The target was the XisI protein from Thiothrix subterranea.

Target sequence: METPVAFYQRCIKQILSKYGTLKTDDSETELIFDDERMRYLVMWLGWRGHKRIHECAIHIDIVDEQIVIQWNDTEELLDETLMEMGVPKTAICLGTIPPEFRAATLPEESSLYQKAA

Starting binder sequence: SYLAFFKDPNDRQLIKYAVRLVKKYVKEGDEERLRKVLEMSEKFHSPEGVAFVQKIAEIALAQ

Computed backbone of the complex, before any changes:
């Protein structure tokens, strides 16, 4: 029987793996999955002329059995994709959105208390 | 994509959320929540981000 955390890890890796084949003229993605520390990243790596490209596209943590979206520089609404896969909304924290913004704009978002920097 | 117009990565993080909420609350007819999104956008976005979110709201309301 799969635990909730194991399910979340599987969902996150499935989503992020879609980015693993992306490539531009001067960069490509690298997937970094650490199940032990529950940290999941997609990085852009490459060179634009003499300038090193080293940028995070997506960074997701699991903290206290909550999925924390720490960074998302893509067009995908990752919380919506996770919910479509069966992750409960209450298990997802939008870590890039200031707490005041979340509190003012969501009618009953209890997850606002799950991630204190 | 429109994200390329914003130089500040933090602005790009917030703009997707704001746009989603504007479209949601316009569709639902929730004028109070829409006003709150626009108010928060003014507080947290760059001037370019504020103008963009306001334009999205204008377009959505005209539908």
């Amino acid at each position: 029987m799969e635990t909730p955390v194991a399910f979340y890890q599987r969902c996150i890796k499935q989503i992020l793996s879609k980015y693993g084949t992306l490539k531009t003229d001067d960069s490509e993605t690298e997937l970094i999955f650490d199940d032990e520390r529950m940290r999941y990243l997609v990085m852009w790596l490459g060179w634009r002329g003499h300038k090193r490209i080293h940028e995070c596209a997506i960074h997701i943590d699991i903290v206290d059995e909550q999925i924390v979206i720490q960074w998302n520089d893509t067009e995908e609404l990752l919380d919506e994709t996770l919910m479509e896969m069966g992750v409960p909304k209450t298990a997802i924290c939008l870590g890039t959105i200031p707490p005041e913004f979340r509190a003012a704009t969501l009618p009953e978002e209890s997850s606002l208390y799950q991630k204190a920097a | 994509s429109y994200l390329a117009f914003f130089k500040d990565p933090n602005d790009r993080q917030l703009i997707k959320y704001a746009v989603r909420l504007v479209k949601k609350y316009v569709k639902e007819g929730d004028e109070e929540r829409l006003r709150k999104v626009l108010e928060m956008s003014e507080k947290f976005h760059s001037p370019e981000g504020v103008a963009f979110v306001q334009k999205i709201a204008e377009i959505a309301l005209a539908q």

All the structures and binding effects described here were predicted by computation, and none was measured.

## Variant 1: Asn10, Ile15, His45

The first variant gave the binder p.Asn10Tyr, p.Ile15Val and p.His45Leu. Asn10, in the first helix, had grazed the target's Trp71, while the other two had no lasting contacts.

With these mutations, the binder was predicted to bind better, and it became the running best. Tyr10 hydrogen-bonded to the backbone of the target's Thr96 and lay against Pro98. Val15 and Leu45 made no steady contact, so tyrosine's longer reach was a plausible explanation, although it was not tested alone.

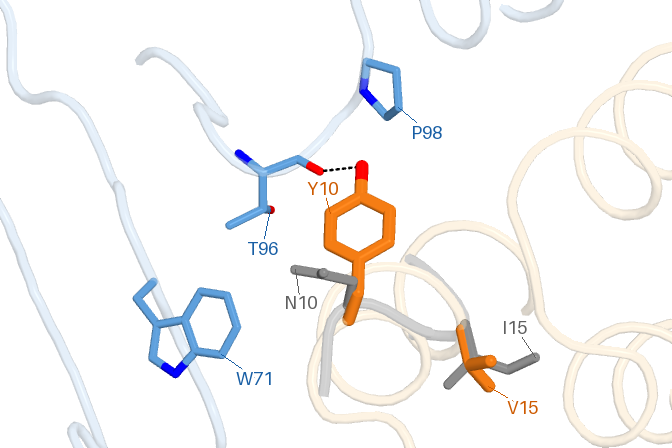
Binder mutations p.Asn10Tyr and p.Ile15Val, with old side chains in gray, new ones in orange, and the target's Trp71, Thr96 and Pro98 in blue. Each close-up shows one of several predicted models, with close polar atoms joined by dashes; the text follows the consensus of the predictions, so the two can differ.

## Variant 2: Pro9, Arg20, Gln54

Next came p.Pro9Lys, p.Arg20Glu and p.Gln54Glu. In the first helix, Pro9 had rested on the target's Trp71, while Arg20 had touched Leu77 and formed salt bridges with Asp79 and Glu80. Gln54 lay outside the interface.

This variant was modelled as a much weaker binder than the running best. Lys9 still met Trp71, but Glu20 lost all of arginine's contacts. Placing a negative charge near two target carboxylates probably contributed.

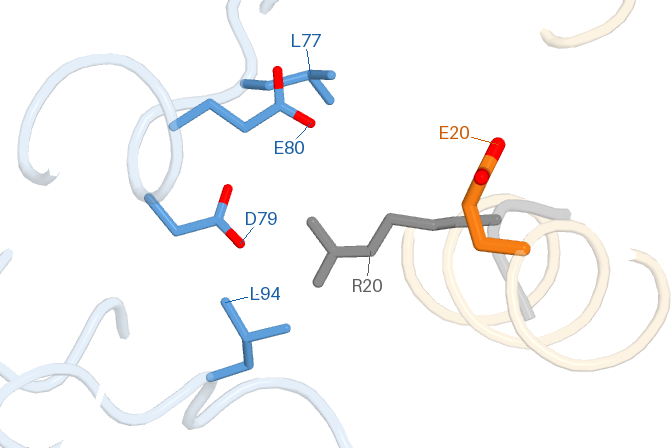
Mutation p.Arg20Glu with the target's Leu77, Asp79 and Glu80.

## Variant 3: Tyr2, Lys43, Phe44

This variant combined p.Tyr2Gln, p.Lys43Asp and p.Phe44Trp. Tyr2 had brushed the target's Glu75. In the second helix, Lys43 had paired with the target's Glu100, and Phe44 had covered Pro98, Glu100 and Phe101.

After these changes, predicted affinity fell sharply. Gln2 and Asp43 made no lasting contacts, and Trp44 kept only Pro98 and Phe101. The charge reversal and the larger ring may both have suited Glu100 poorly.

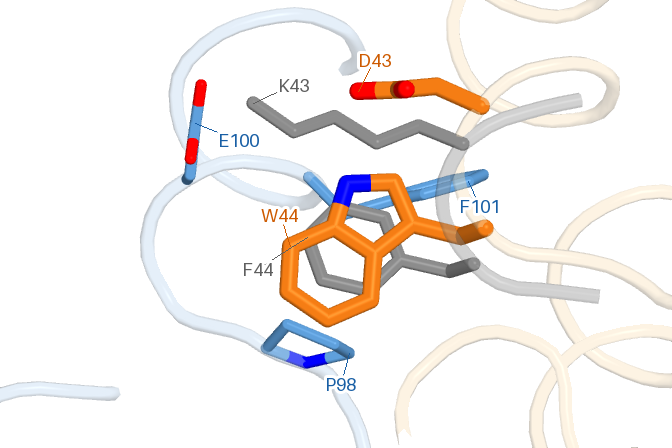
Mutations p.Phe44Trp and p.Lys43Asp with the target's Pro98, Glu100 and Phe101.

## Variant 4: Tyr10, Arg20, Arg33

Mutations p.Tyr10Leu, p.Arg20Ala and p.Arg33Met replaced three residues with polar contacts. Tyr10 had bonded to the target's Thr96, Arg20 to its Asp79 and Glu80, and Arg33, in the second helix, to its Glu108.

Given this set, the binder was expected to bind worse. Leu10 and Met33 still touched the target's Pro98 and Pro107 respectively, while Ala20 hardly reached Leu77. Nonpolar contact apparently could not replace the hydrogen bond and salt bridges.

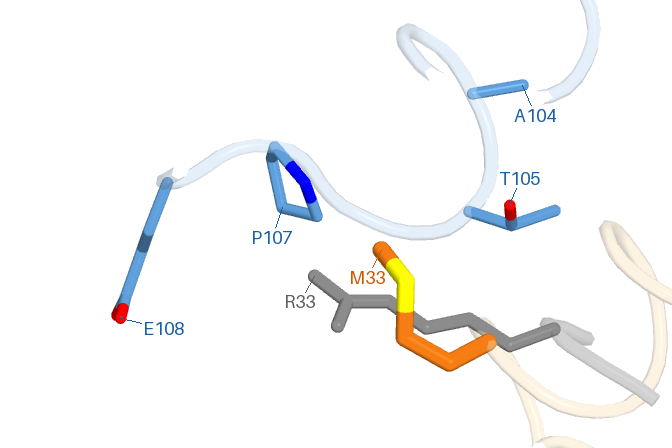
Mutation p.Arg33Met with the target's Pro107 and Glu108.

## Variant 5: Leu3, Leu14, Lys16

Here the mutations were p.Leu3Met, p.Leu14Phe and p.Lys16Ile. Leu3 had touched the target's Glu75, and Leu14 its Ile97, Pro98 and Phe101. Lys16 had bonded to the backbone of the target's Asn72 and leaned on Leu77.

The variant was predicted to be far weaker than the running best. It could not be placed reliably on the target, so no contacts explained the result. Crowding at position 14 and the loss of lysine's amine were both possible causes.

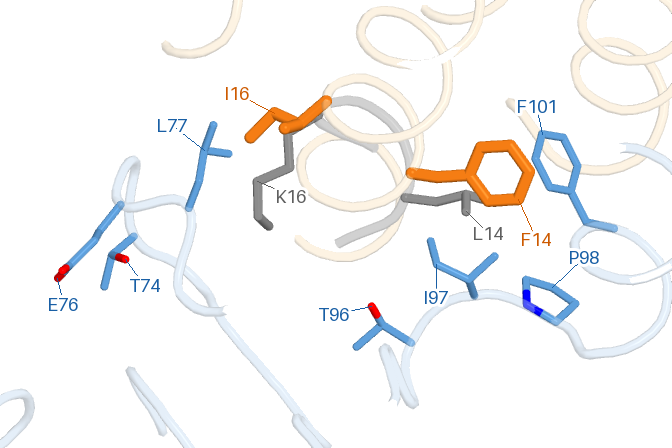
Mutations p.Leu14Phe and p.Lys16Ile with the target's Leu77, Ile97, Pro98 and Phe101.

## Variant 6: Val37, Met40, Lys43

The second helix received p.Val37Ser, p.Met40Val and p.Lys43Asn. Val37 had sat against the target's Thr105, Met40 had spanned its Glu100, Phe101 and Ala104, and Lys43 had paired with Glu100.

Computed affinity dropped steeply. Ser37 only skimmed Thr105, Val40 traded Glu100 for Thr105, and Asn43 lost the salt bridge. The binder's Tyr17 and Leu21 gained contacts with Thr105, but these seemingly did not compensate for the smaller side chains.

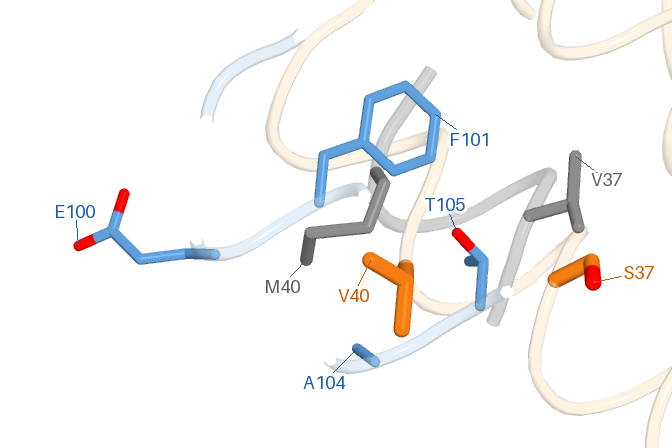
Mutations p.Met40Val and p.Val37Ser with the target's Glu100, Phe101, Ala104 and Thr105.

## Variant 7: Glu31

The single mutation p.Glu31Thr changed a second-helix residue with no steady target contact.

With it, the binder was predicted to bind about as well as before, and the running best stayed in place. Thr31 also remained clear of the target, which probably explained the indifference.

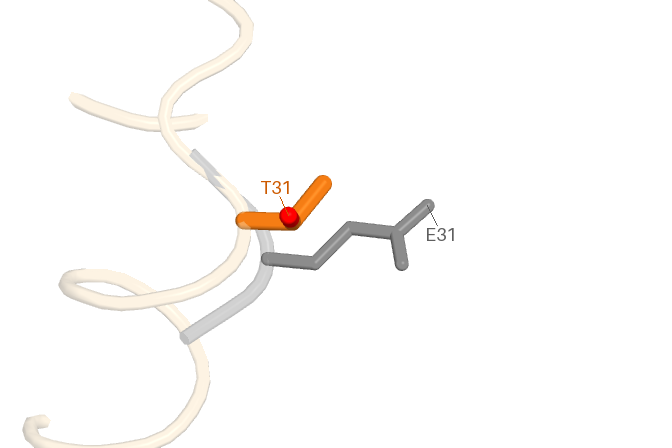
Mutation p.Glu31Thr, with no target residue close enough to show.

## Variant 8: Leu14, Arg33, Phe44

This variant carried p.Leu14Met, p.Arg33Leu and p.Phe44Tyr. Leu14 and Phe44 had shared the target's Pro98 and Phe101, while Arg33 had engaged its Pro107 and Glu108.

It was modelled as weaker than the running best. Met14 touched only the target's Ile97, and Leu33 met Ala104 in place of arginine's partners. Tyr44 kept Pro98 and Phe101 and added a hydrogen bond to the target's Glu100, but any benefit was apparently outweighed.

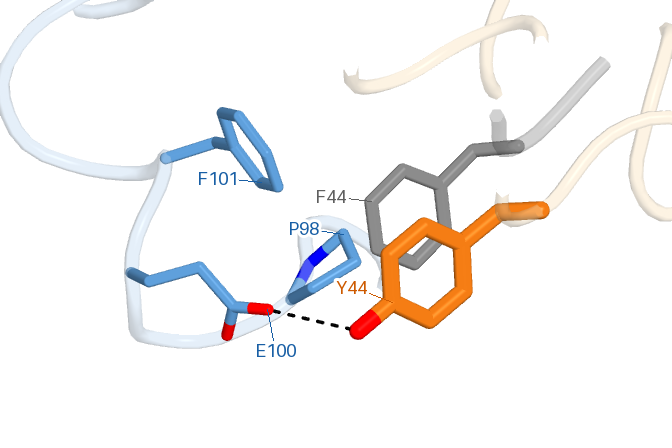
Mutation p.Phe44Tyr with the target's Pro98, Glu100 and Phe101.

## Variant 9: Arg35

Mutation p.Arg35Gln removed a second-helix charge that had no regular partner on the target.

Predicted affinity stayed about level, and the mutation was not kept. Gln35 found no partner either, suggesting that this charge mattered little.

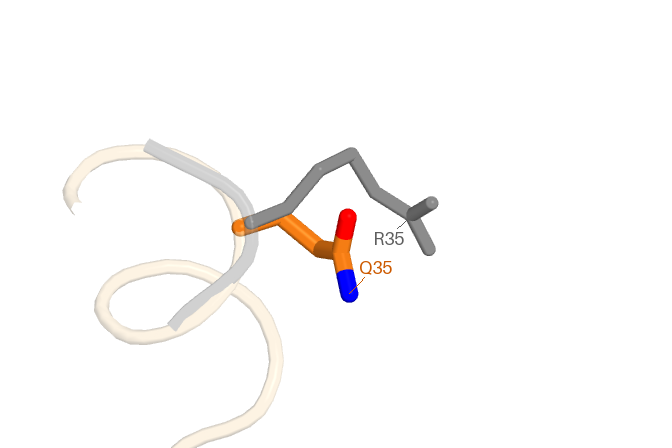
Mutation p.Arg35Gln, with no target residue nearby.

## Variant 10: Arg20, Met40, Phe44

Next were p.Arg20Thr, p.Met40Ile and p.Phe44Trp. Arg20 had bridged the target's Asp79 and Glu80, while Met40 and Phe44 had both pressed against its Glu100 and Phe101.

So altered, the binder was expected to bind far worse. Ile40 kept methionine's partners, but Thr20 lost contact with the target and Trp44 again missed Glu100. The lost salt bridges were a likely cause, though their share could not be separated.

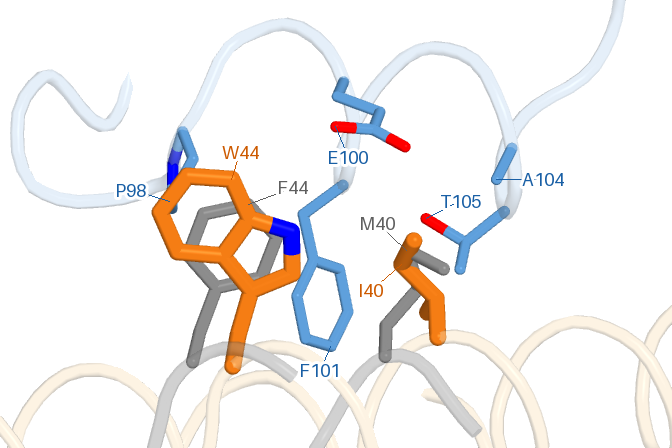
Mutations p.Met40Ile and p.Phe44Trp with the target's Pro98, Glu100, Phe101 and Ala104.

## Variant 11: Gln13

Mutation p.Gln13His was tried alone. Gln13, in the first helix, had nestled against the target's Trp71, Asn72 and Thr96, with a hydrogen bond to the Asn72 backbone.

This variant was a weaker predicted binder than the running best. His13 kept all three neighbors but lost the hydrogen bond, and the binder's Tyr10 lost its bond to Thr96. A rigid ring may have fitted this polar network less easily than flexible glutamine.

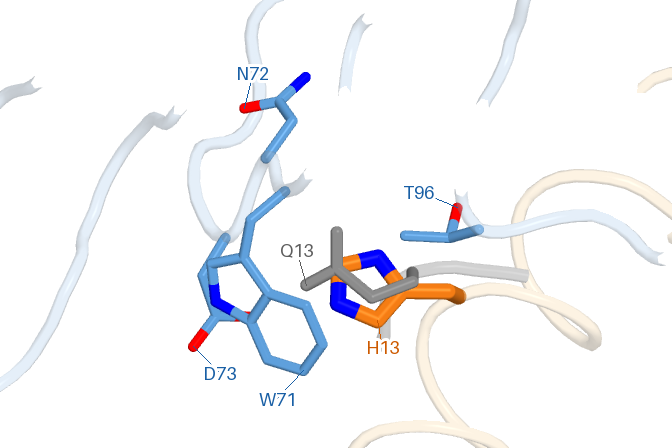
Mutation p.Gln13His with the target's Trp71, Asn72 and Thr96.

## Variant 12: Arg12, Leu14, Met40

Three side chains shrank through p.Arg12Ala, p.Leu14Ser and p.Met40Val. Arg12 had formed a salt bridge with the target's Asp73, and Leu14 and Met40 had covered the patch around its Phe101.

Modelled affinity decreased greatly. No dependable binding arrangement emerged, so the new contacts were unknown. Removing a charge pair and hydrophobic bulk together may have left too little to hold the binder in place.

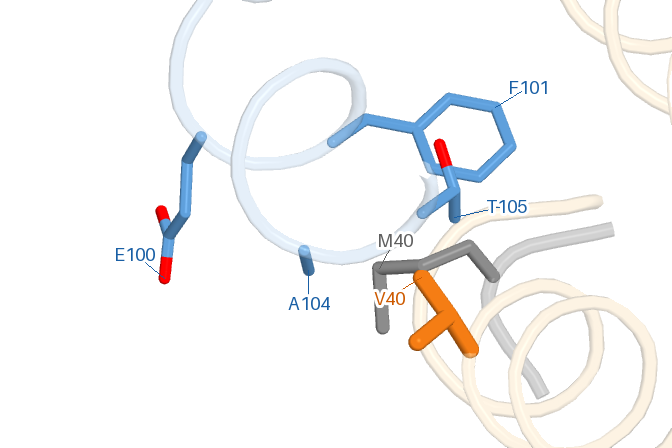
Mutation p.Met40Val with the target's Glu100, Phe101 and Ala104.

## Variant 13: Asp11

Mutation p.Asp11Met replaced a first-helix residue that had no persistent target contact.

With methionine there, the binder was predicted to bind better, and it became the running best. Met11 made no steady contact either, so any effect seemed indirect. The binder's Tyr10 shifted from the target's Pro98 onto Trp71 and Thr96, and Tyr17 gained a hydrogen bond to the target's Thr105, while a few other contacts faded. Methionine favors helices more than aspartate does, and shedding a negative charge may also have helped against this acidic site.

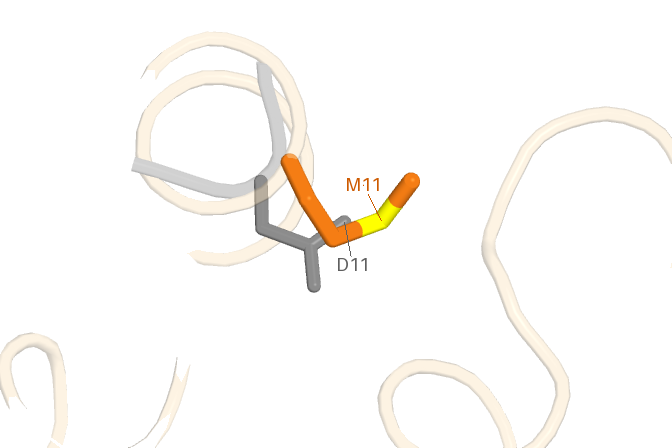
Mutation p.Asp11Met, with no target residue near enough to draw.

## Variant 14: Asp30, Ile59, Ala60

The Met11 design then received p.Asp30Asn in a loop, plus p.Ile59Glu and p.Ala60Leu in the third helix. None of the old residues had consistently touched the target.

This variant was modelled as stronger than the running best and replaced it. The new residues also stayed outside the interface, but the binder's Tyr17, Leu21 and Arg33 picked up contacts with the target's Leu106, Thr105 and Glu108 respectively. A subtle adjustment of the helices was possible, though the contacts did not reveal which mutation mattered.

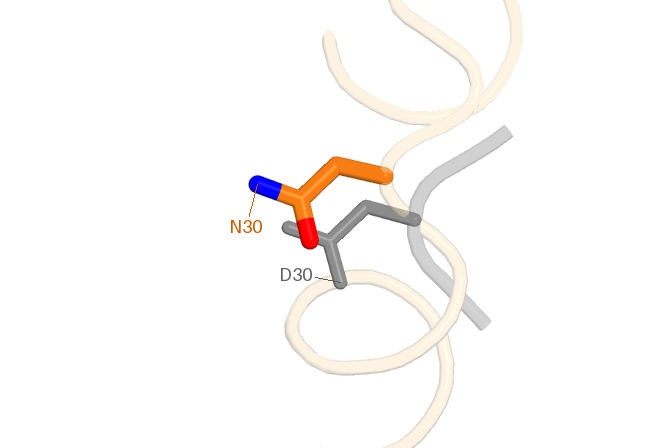
Mutation p.Asp30Asn, with no target residue in range.

## Variant 15: Tyr10

Mutation p.Tyr10Phe removed a single hydroxyl group. Tyr10 had lain against the target's Trp71 and Thr96 and bonded to the Thr96 backbone.

Predicted affinity fell sharply. Phe10 kept Trp71 but lost Thr96, and the distant salt bridge from the binder's Arg33 to the target's Glu108 also disappeared. Because the mutation came alone, it pointed to the hydroxyl as important, probably for anchoring this end of the helix.

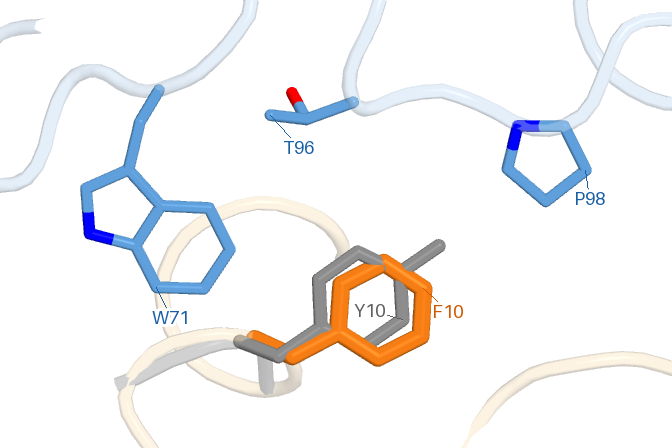
Mutation p.Tyr10Phe with the target's Trp71, Thr96 and Pro98.

## Variant 16: Pro9, Tyr10, Gln13

This variant joined p.Pro9Asp, p.Tyr10His and p.Gln13His. All three old residues had touched the target's Trp71, with Tyr10 and Gln13 also bonding to its backbone at Thr96 and Asn72.

Given these mutations, the binder was expected to bind much worse. Both histidines made the backbone bonds, so those alone were evidently insufficient. His10 lost Trp71, and a few contacts slipped elsewhere, suggesting that the fit around the bonds mattered too.

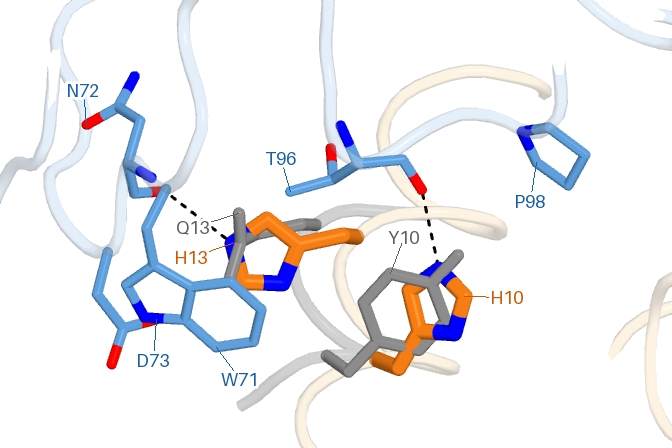
Mutations p.Gln13His and p.Tyr10His with the target's Trp71, Asn72 and Thr96.

## Variant 17: Lys16, Tyr17, Lys43

The mutations here were p.Lys16His, p.Tyr17Asp and p.Lys43Ile. Lys16 had bonded to the target's backbone at Asn72 and Thr74, and Lys43 had paired with its Glu100. Tyr17 had sat among the target's Leu94, Ile97, Phe101 and Leu106 and bonded to Thr105.

The variant was computed to be far weaker than the running best. His16 lost both backbone bonds, and Ile43 lost Glu100. Asp17 bonded to the target's Thr96 but retained only Ile97 of tyrosine's partners. A small, charged residue probably suited that hydrophobic patch poorly, though all three changes could have contributed.

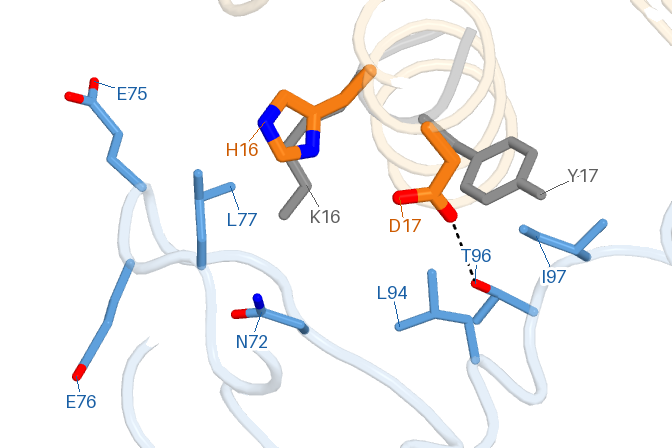
Mutations p.Tyr17Asp and p.Lys16His with the target's Asn72, Leu77, Leu94, Thr96 and Ile97.

## Variant 18: Gln13, Arg20, Met40

Next came p.Gln13Arg, p.Arg20Tyr and p.Met40Asp. Gln13 had bonded to the target's Asn72, Arg20 had paired with its Asp79 and Glu80, and Met40 had covered its Glu100, Phe101 and Ala104.

Expected affinity dropped greatly, and the binder shifted on the target. Arg13 touched only the target's Trp71, and Asp40 only Phe101. Tyr20 met the target's Leu77 and Leu94 but could form no salt bridges. Disturbing three anchors at once probably caused the move.

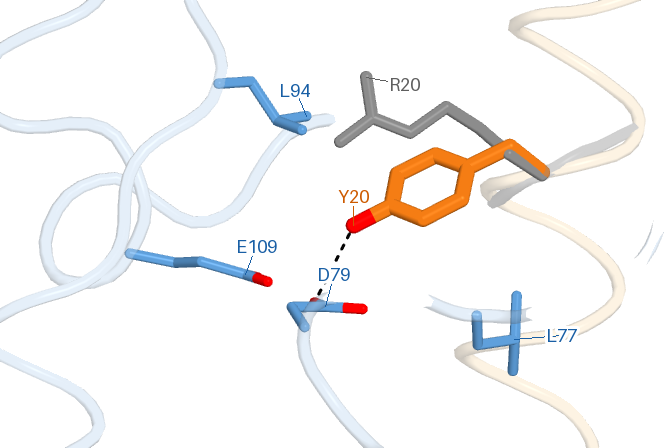
Mutation p.Arg20Tyr with the target's Leu77, Asp79 and Leu94, the old binder overlaid on the new pose.

## Variant 19: Leu3, Tyr17, Leu45

This variant introduced p.Leu3Ile, p.Tyr17Ser and p.Leu45Ala. Leu3 had grazed the target's Glu75, Tyr17 had filled its hydrophobic patch, and Leu45, in a loop, had by now come to touch its Phe101.

With these changes, the binder was predicted to bind far worse. Ile3 remained marginal, and Ala45 lost contact. Ser17, like Asp17, bonded to the target's Thr96 and otherwise touched only Ile97, again suggesting that a new hydrogen bond could not replace the aromatic ring.

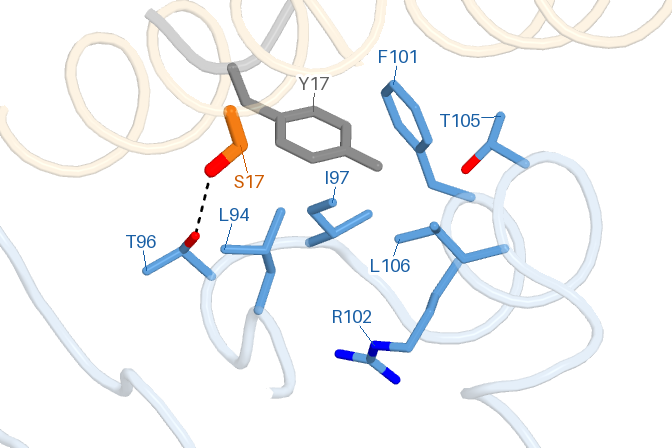
Mutation p.Tyr17Ser with the target's Leu94, Thr96, Ile97, Phe101 and Leu106.

## The resulting design

Variant 14 was the overall best, with a confidently modelled interface and far better predicted binding than the start. It carried p.Asn10Tyr, p.Asp11Met, p.Ile15Val, p.Asp30Asn, p.His45Leu, p.Ile59Glu and p.Ala60Leu.

Final binder sequence: SYLAFFKDPYMRQLVKYAVRLVKKYVKEGNEERLRKVLEMSEKFLSPEGVAFVQKIAEELLAQ

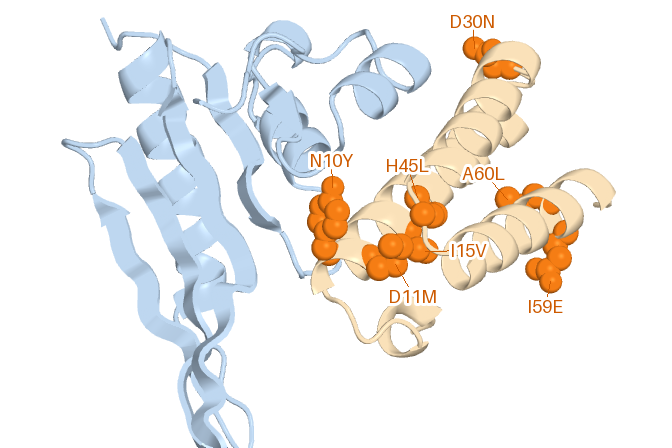
The final complex, with the target in pale blue, the binder in pale orange, and side chains that differ from the start as orange spheres.

## What this target wanted

The predictions favored hydrophobic cover around the target's Ile97, Pro98 and Phe101, supplied by the binder's aromatic Tyr17 and Phe44 and aliphatic Leu14 and Met40. Beside that patch, they favored side chains that could hydrogen-bond to the target's backbone while fitting snugly: Tyr10, Gln13 and Lys16. Single mutations supported tyrosine at 10 and glutamine at 13, whereas evidence for the other interface positions came from combined changes.

The target's acidic residues called for positive partners: binder Arg12 for Asp73, Arg20 for Asp79 and Glu80, Arg33 for Glu108, and Lys43 for Glu100.

The predictions argued against removing or reversing those charges, putting small polar residues at binder positions 14, 17 or 40, and dropping the Tyr10 hydroxyl. Both variants with Trp44 also fared poorly, though neither isolated it. Outside the interface, binder positions 31 and 35 tolerated the changes tried, and Met11 showed that a residue could improve predicted binding without steadily touching the target.